# Mutational analysis of a minibinder against a single-stranded DNA-binding protein

The target was a single-stranded DNA-binding protein from Streptosporangiaceae, possibly one domain of it. The site lay on its β-strands and adjoining loops and combined aromatic, aliphatic and charged side chains.

Target sequence: MHRNEVTLVGRLSMAPTDKELPSGTVLTQWRLAVRRPDDHPGHRRSDAIECATFDDDVRAMLAGWSVDDVVRVEGAMRRRWWRGGSRFEVEVRAARREEEAPRQTVTPPRTPA

Starting binder sequence: GGVPLTEAERELLAILEKALEAGSEIEAIFYQYQASDRIEQLPPAERRVYSERFEEVLERAAQ

A model of the two together, with the target as the first chain:
Amino acid sequence: MHRNEVTLVGRLSMAPTDKELPSGTVLTQWRLAVRRPDDHPGHRRSDAIECATFDDDVRAMLAGWSVDDVVRVEGAMRRRWWRGGSRFEVEVRAARREEEAPRQTVTPPRTPA
Amino acid sequence: GGVPLTEAERELLAILEKALEAGSEIEAIFYQYQASDRIEQLPPAERRVYSERFEEVLERAAQ
Repeated sequence: MHRNEVTLVGRLSMAPTDKELPSGTVLTQWRLAVRRPDDHPGHRRSDAIECATFDDDVRAMLAGWSVDDVVRVEGAMRRRWWRGGSRFEVEVRAARREEEAPRQTVTPPRTPA
Repeated sequence: GGVPLTEAERELLAILEKALEAGSEIEAIFYQYQASDRIEQLPPAERRVYSERFEEVLERAAQ
């Protein structure tokens, strides 16, 4: 049995966006920034991981996600091709938010006139 | 060869042609999504054959 299973936890760097395919299926795409370990050899600190789903149930799990939330995705690695190149992405089958991004809860002080 | 194309094969070839002629990475990838969606409508036994053929053509063209 071949195996292609990916699990990632990372920071949402591009919020989910939807597009309807001709069949009526909704494609949803987003991007994670996944930090490399501090002892990683090399200069790159994180990886940008493209994510997509065709599954309405997964799309519902993305509700309310905001940039900088920490999220978990599970799925399969897929390669996409174009003229002169290719990229990998994760086709997501399960997702959840693990941490909300910090929010400002304090109104800035008003300066008297 | 000379075997008549099914409707599914005709549709997938049309999508493939658009992916190969696309003027941008984003557009080409969206046609790949359309092909994947169409392949998922096939009987499960046929899906791998068509997905492998489609990707082989795209891989060769991406070289």

The 63-residue binder initially met the target through helices 2 and 3. Each trial mutated the best binder so far, the incumbent, and was compared with it. All structures and outcomes here are computed predictions that have not been verified by measurement.

## Trial 1: Phe30→Tyr and Phe54→Tyr

This pair ranked lower than the starting design. Binder Phe30, in helix 2, had rested against target Lys19 and Leu27, while binder Phe54, in helix 3, had no stable partner. With the two added hydroxyls, the binder could not be placed reliably.

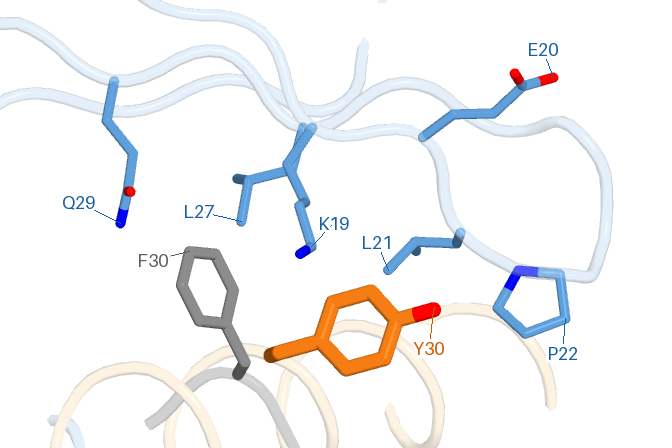
Phe30→Tyr near target Lys19, Leu21 and Leu27, with the old side chain gray, the new one orange and target residues blue. In every panel, a dashed line is a polar contact in that particular model; a bond that most other predictions lack is treated as absent in the text.

## Trial 2: Ile26→Val and Leu58→Gly

These mutations were predicted to be strongly beneficial, and both were carried forward. In helix 2, Val26 packed against target Leu21 and Leu27, where isoleucine had made no lasting contact. In helix 3, Gly58 gave up most of leucine's packing on target Trp81, but that tryptophan gained contacts with binder Ala19 and Val57 and another hydrogen bond from binder Gln32. Smaller side chains may have allowed closer seating, although neither mutation was tested alone.

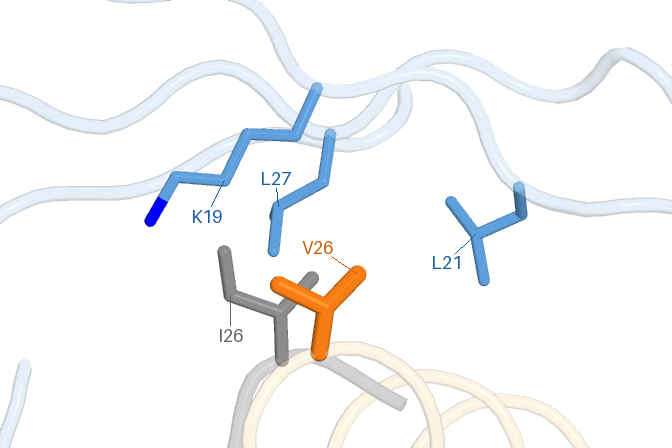
Ile26→Val near target Lys19, Leu21 and Leu27, with the old binder superimposed on the new pose.

## Trial 3: Ala8→Arg and Ile29→Tyr

The variant was far inferior by the score. Binder Ala8, in helix 1, lay outside the interface, whereas Ile29, in helix 2, sat against target Phe54 and Arg80. No dependable pose emerged to show the new contacts.

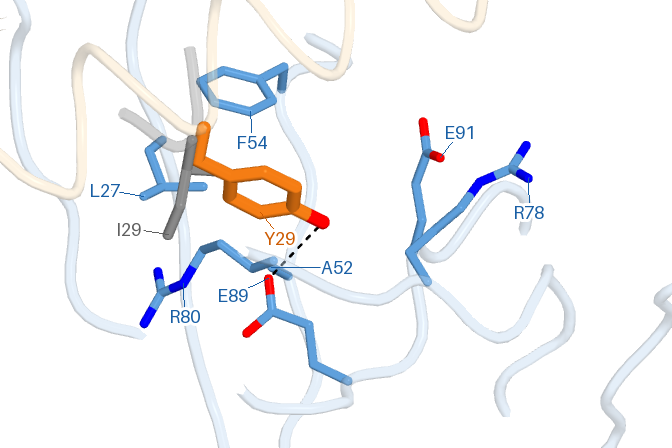
Ile29→Tyr near target Phe54, Arg80 and Glu89.

## Trial 4: Ile29→Tyr and Phe30→Tyr

The two tyrosines were expected to reduce affinity greatly. Tyr29 kept isoleucine's partners, reached target Leu27 and Ala52, and hydrogen-bonded to target Glu89. Tyr30 retained phenylalanine's packing on target Leu21 and Phe54 and added a hydrogen bond to target Ser23. These gains did not explain the decline.

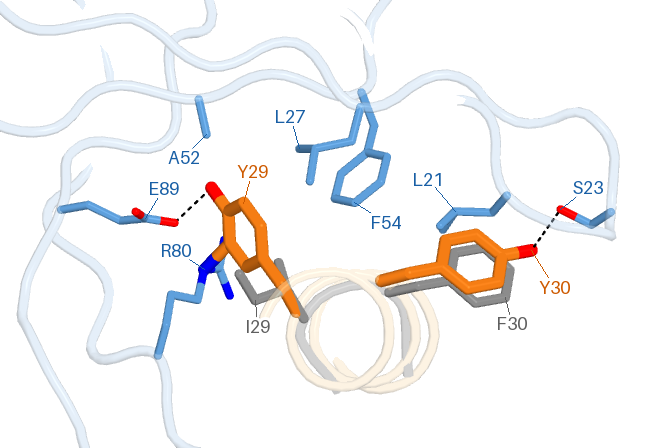
Ile29→Tyr and Phe30→Tyr near target Leu21, Ser23, Phe54 and Glu89.

## Trial 5: Glu25→Leu and Glu27→Pro

This combination ranked much lower. Binder Glu25 had packed against and hydrogen-bonded to target Trp82, while Glu27 had no steady partner. The new pose was uncertain, but leucine cannot make that side-chain bond, and proline may have distorted helix 2.

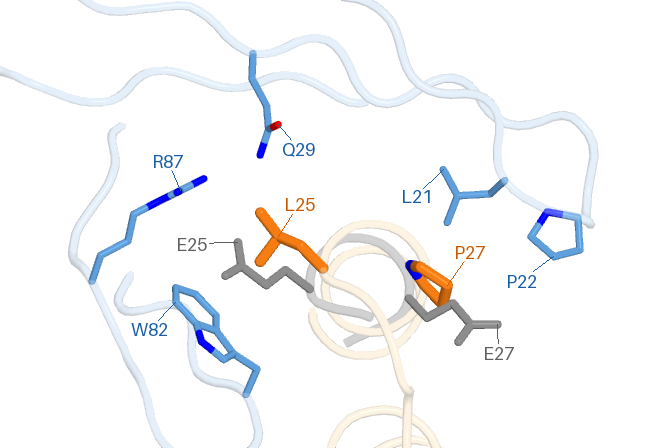
Glu25→Leu and Glu27→Pro near target Trp82 and Arg87, with the variant superimposed on the earlier design's pose.

## Trial 6: Ile29→Tyr

Alone, this mutation was predicted to be strongly deleterious. The ring kept contact with target Phe54 and Arg80, added Trp82 and hydrogen-bonded to Arg87, but binder Ala28 lost its packing on Trp82. Tyrosine probably fitted less well, which could also account for the earlier variants containing it.

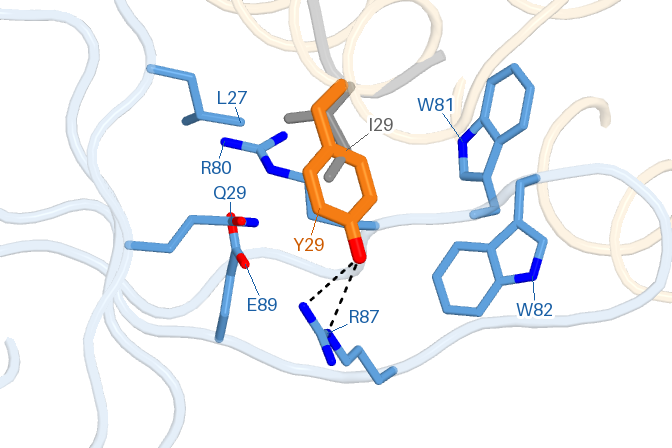
Ile29→Tyr near target Arg80, Trp82 and Arg87.

## Trial 7: Ile29→Met

The methionine variant was expected to be a much weaker binder. It still touched target Arg80 but lost target Phe54, suggesting that a flexible hydrophobic chain could not replace isoleucine's compact, branched shape.

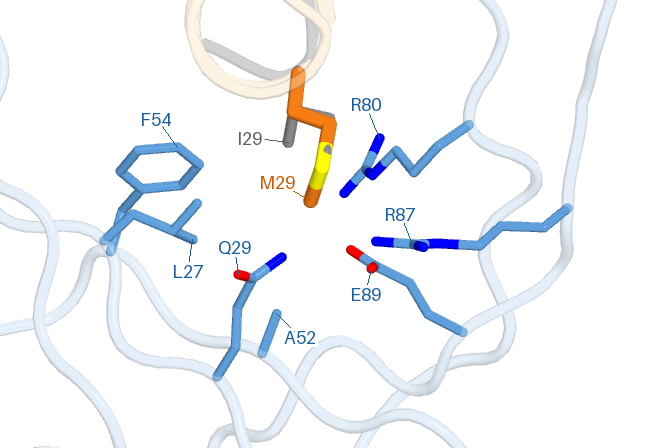
Ile29→Met near target Phe54 and Arg80.

## Trial 8: Val26→Phe and Ile29→Gln

The pair ranked far below the incumbent and gave no reliable pose. Phenylalanine added bulk where valine had met target Leu21 and Leu27, and glutamine brought a polar amide to isoleucine's place beside target Phe54. Either could have been responsible.

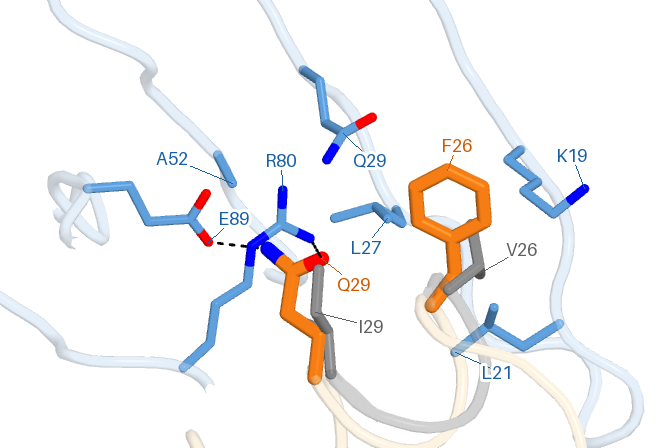
Val26→Phe and Ile29→Gln near target Leu21, Leu27 and Arg80.

## Trial 9: Ala19→Glu and Glu25→Arg

A large loss of affinity was predicted for these mutations. Binder Ala19, in helix 1, had touched target Trp81, and Glu25 had bonded to target Trp82. The new arrangement was unresolved, although Arg25 might have been repelled by nearby target arginines.

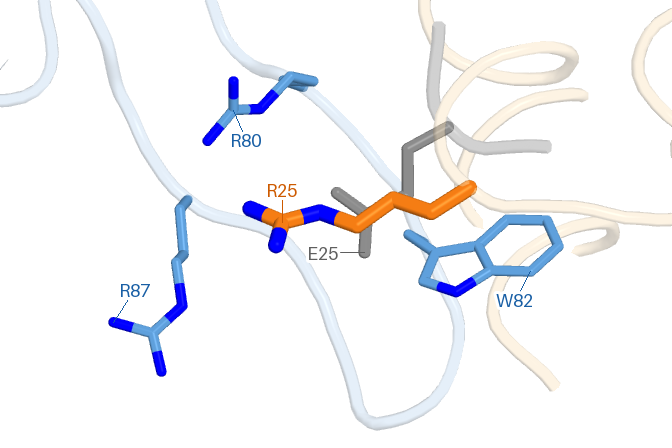
Glu25→Arg near target Arg80, Trp82 and Arg87.

## Trial 10: Phe54→Tyr

By itself, this binder mutation was inferior by the score. Tyrosine packed against target Trp81, which phenylalanine had only grazed. However, binder Gln32 lost one hydrogen bond to Trp81, and binder Ala61 lost its backbone bond to target Gly84. Contacts also formed elsewhere, so the cause remained unclear.

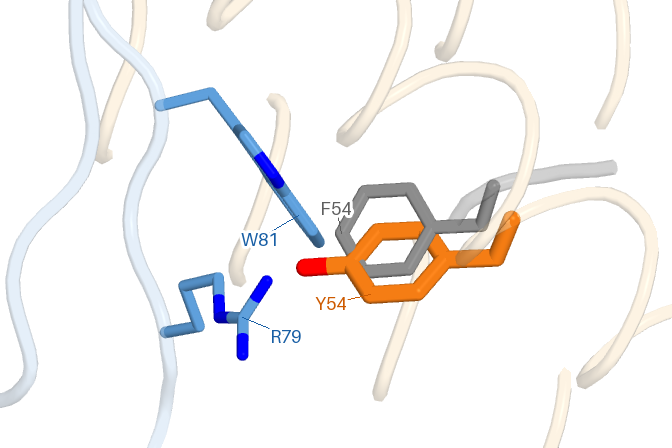
Binder Phe54→Tyr near target Arg79 and Trp81.

## Trial 11: Gln32→Val

Valine here was predicted to be severely deleterious. Binder Gln32, in helix 2, had packed on target Arg80 and Trp81 and made two hydrogen bonds to Trp81, one to its backbone. Valine has neither the reach nor the amide for this, which plausibly explains why no convincing pose was found.

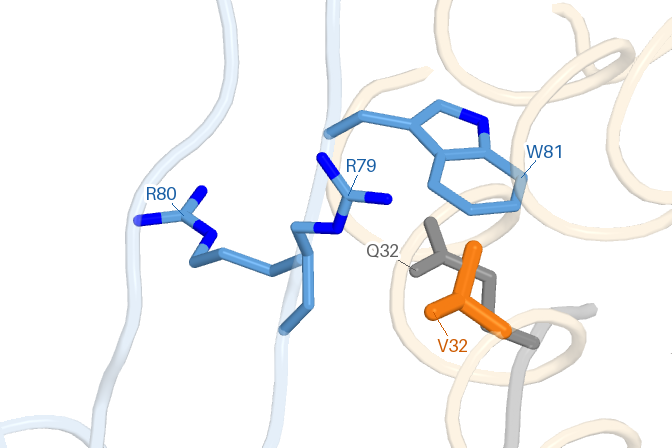
Gln32→Val near target Arg79, Arg80 and Trp81.

## Trial 12: Glu25→Asp and Phe30→Tyr

These conservative mutations ranked lower. The shorter Asp25 still touched target Trp82 but lost the hydrogen bond. Tyr30 kept target Leu21 and Phe54 and added Thr25. The missing bond may have mattered, but the two effects were not separated.

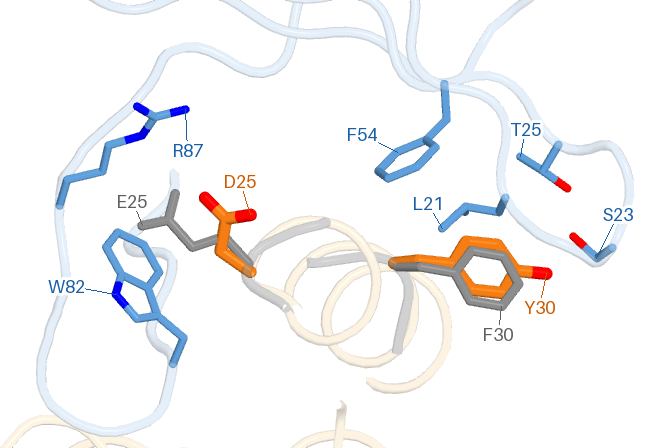
Glu25→Asp and Phe30→Tyr near target Leu21, Thr25, Phe54 and Trp82.

## Trial 13: Val57→Thr and Glu59→Trp

This helix 3 variant was expected to be a weaker binder. Thr57 preserved valine's contact with target Trp81, while Trp59 packed on target Arg79, which glutamate had only brushed. Possible costs were a hydroxyl against the target's aromatic ring and the loss of an acid near arginine.

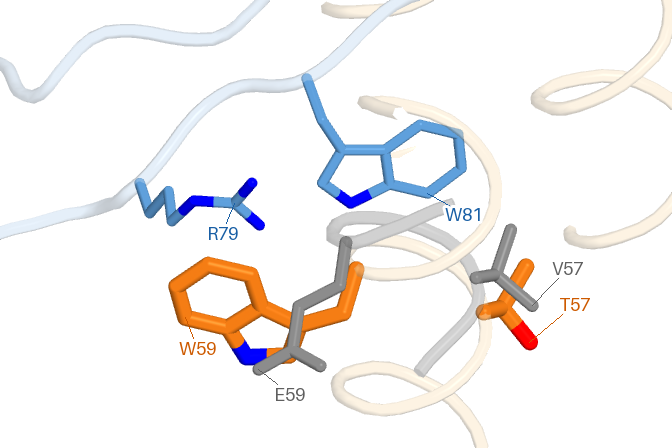
Val57→Thr and Glu59→Trp near target Arg79 and Trp81.

## Trial 14: Ile29→Glu

Glutamate was predicted to reduce affinity. It retained isoleucine's partners and formed salt bridges with target Arg80 and Arg87, but also approached the like-charged target Glu89. The bridges may have partly offset a poorer fit, since the decline was smaller than with tyrosine or methionine.

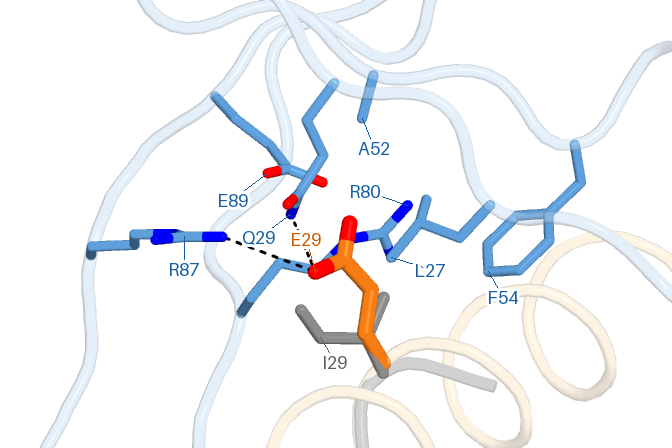
Ile29→Glu near target Arg80, Arg87 and Glu89.

## Trial 15: Ile29→Leu and Ala62→Leu

The double mutant was markedly inferior by the score. Leu29 touched the same target residues as isoleucine. Near the end of helix 3, Leu62 packed on target Trp81, Gly85 and Ser86, replacing alanine's glancing contacts, while binder Ala61 lost its backbone bond to target Gly84. Neither leucine could be singled out as the cause.

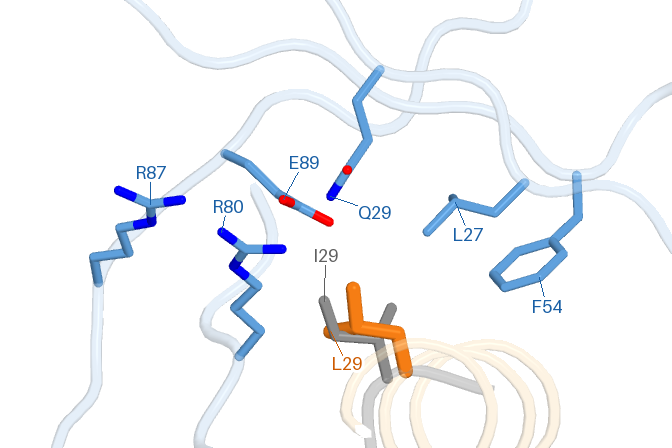
Ile29→Leu near target Phe54 and Arg80.

## Trial 16: Ala62→Gly

This mutation ranked much lower. Alanine had lightly touched target Arg79, Trp82 and Gly84 to Ser86, whereas glycine only skimmed Gly84. Losing the methyl group may have loosened both this fit and the end of the helix.

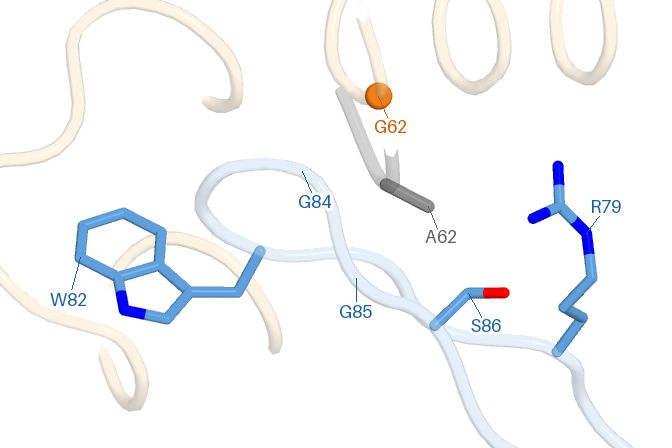
Ala62→Gly near target Trp82, Gly84, Gly85 and Ser86.

## Trial 17: Ala61→Ile

Isoleucine was expected to enhance affinity greatly and was retained. In helix 3, alanine had touched target Trp81 and bonded through its backbone to Gly84. Isoleucine instead packed against both Trp81 and Trp82, probably covering more of their hydrophobic surface.

The pose also shifted. Binder Glu25 formed a salt bridge with target Arg80, and binder Tyr33 and Ser36 reached target Arg78. Meanwhile, target Trp81 lost its contacts with binder Ala19 and Val57 and one hydrogen bond from Gln32.

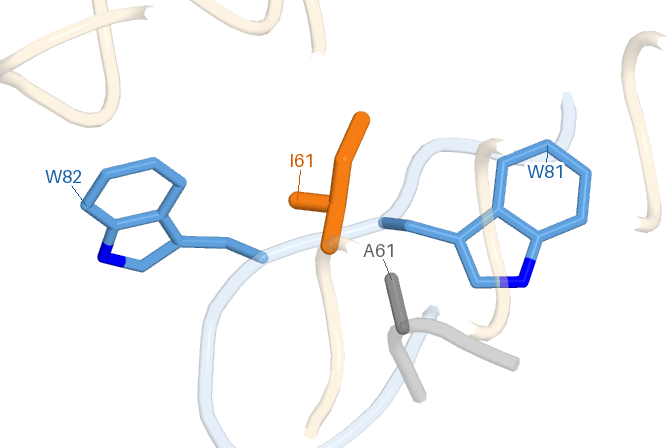
Ala61→Ile near target Trp81 and Trp82.

## The resulting design

The best design combined Ile26→Val, Leu58→Gly and Ala61→Ile. It ranked far higher than the starting binder, and its interface was predicted with confidence.

Final binder sequence: GGVPLTEAERELLAILEKALEAGSEVEAIFYQYQASDRIEQLPPAERRVYSERFEEVGERIAQ

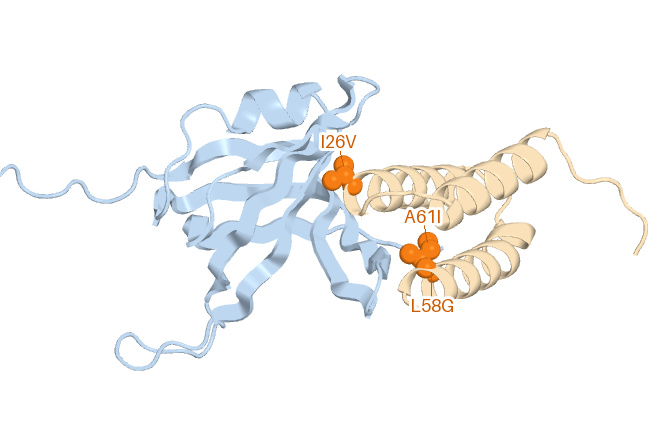
The final complex, with the target pale blue, the binder pale orange and side chains that differ from the start as orange spheres.

## What the target wants from a binder

The predictions favored compact hydrophobic side chains on two patches. On the first, formed by target Leu21, Leu27 and Phe54, the binder placed Val26, Ile29 and Phe30, and no tested replacement for Ile29 matched it. On the second, target Trp81 and Trp82 favored isoleucine at binder position 61, with alanine at 62 beside the target loop. Glycine at 58 was favored in combination with Val26.

Polar contacts completed the modelled interface. Binder Gln32 hydrogen-bonded to the backbone of target Trp81, and binder Tyr33 to target Glu89. Acidic binder residues paired with target arginines: Glu25 with Arg80, Asp37 and Glu40 with Arg78, and Glu59 with Arg79. Positions 33, 37 and 40 were never varied, so their preferences remain untested.

The predictions argued against tyrosine, methionine or glutamate at binder position 29, valine at 32, tyrosine at 54 and glycine at 62. Replacing Glu25 or Phe30 was also disfavored, though only in paired mutations. Extra hydrogen bonds or salt bridges often accompanied a lower rank, suggesting that they were worth adding only where the hydrophobic fit was preserved.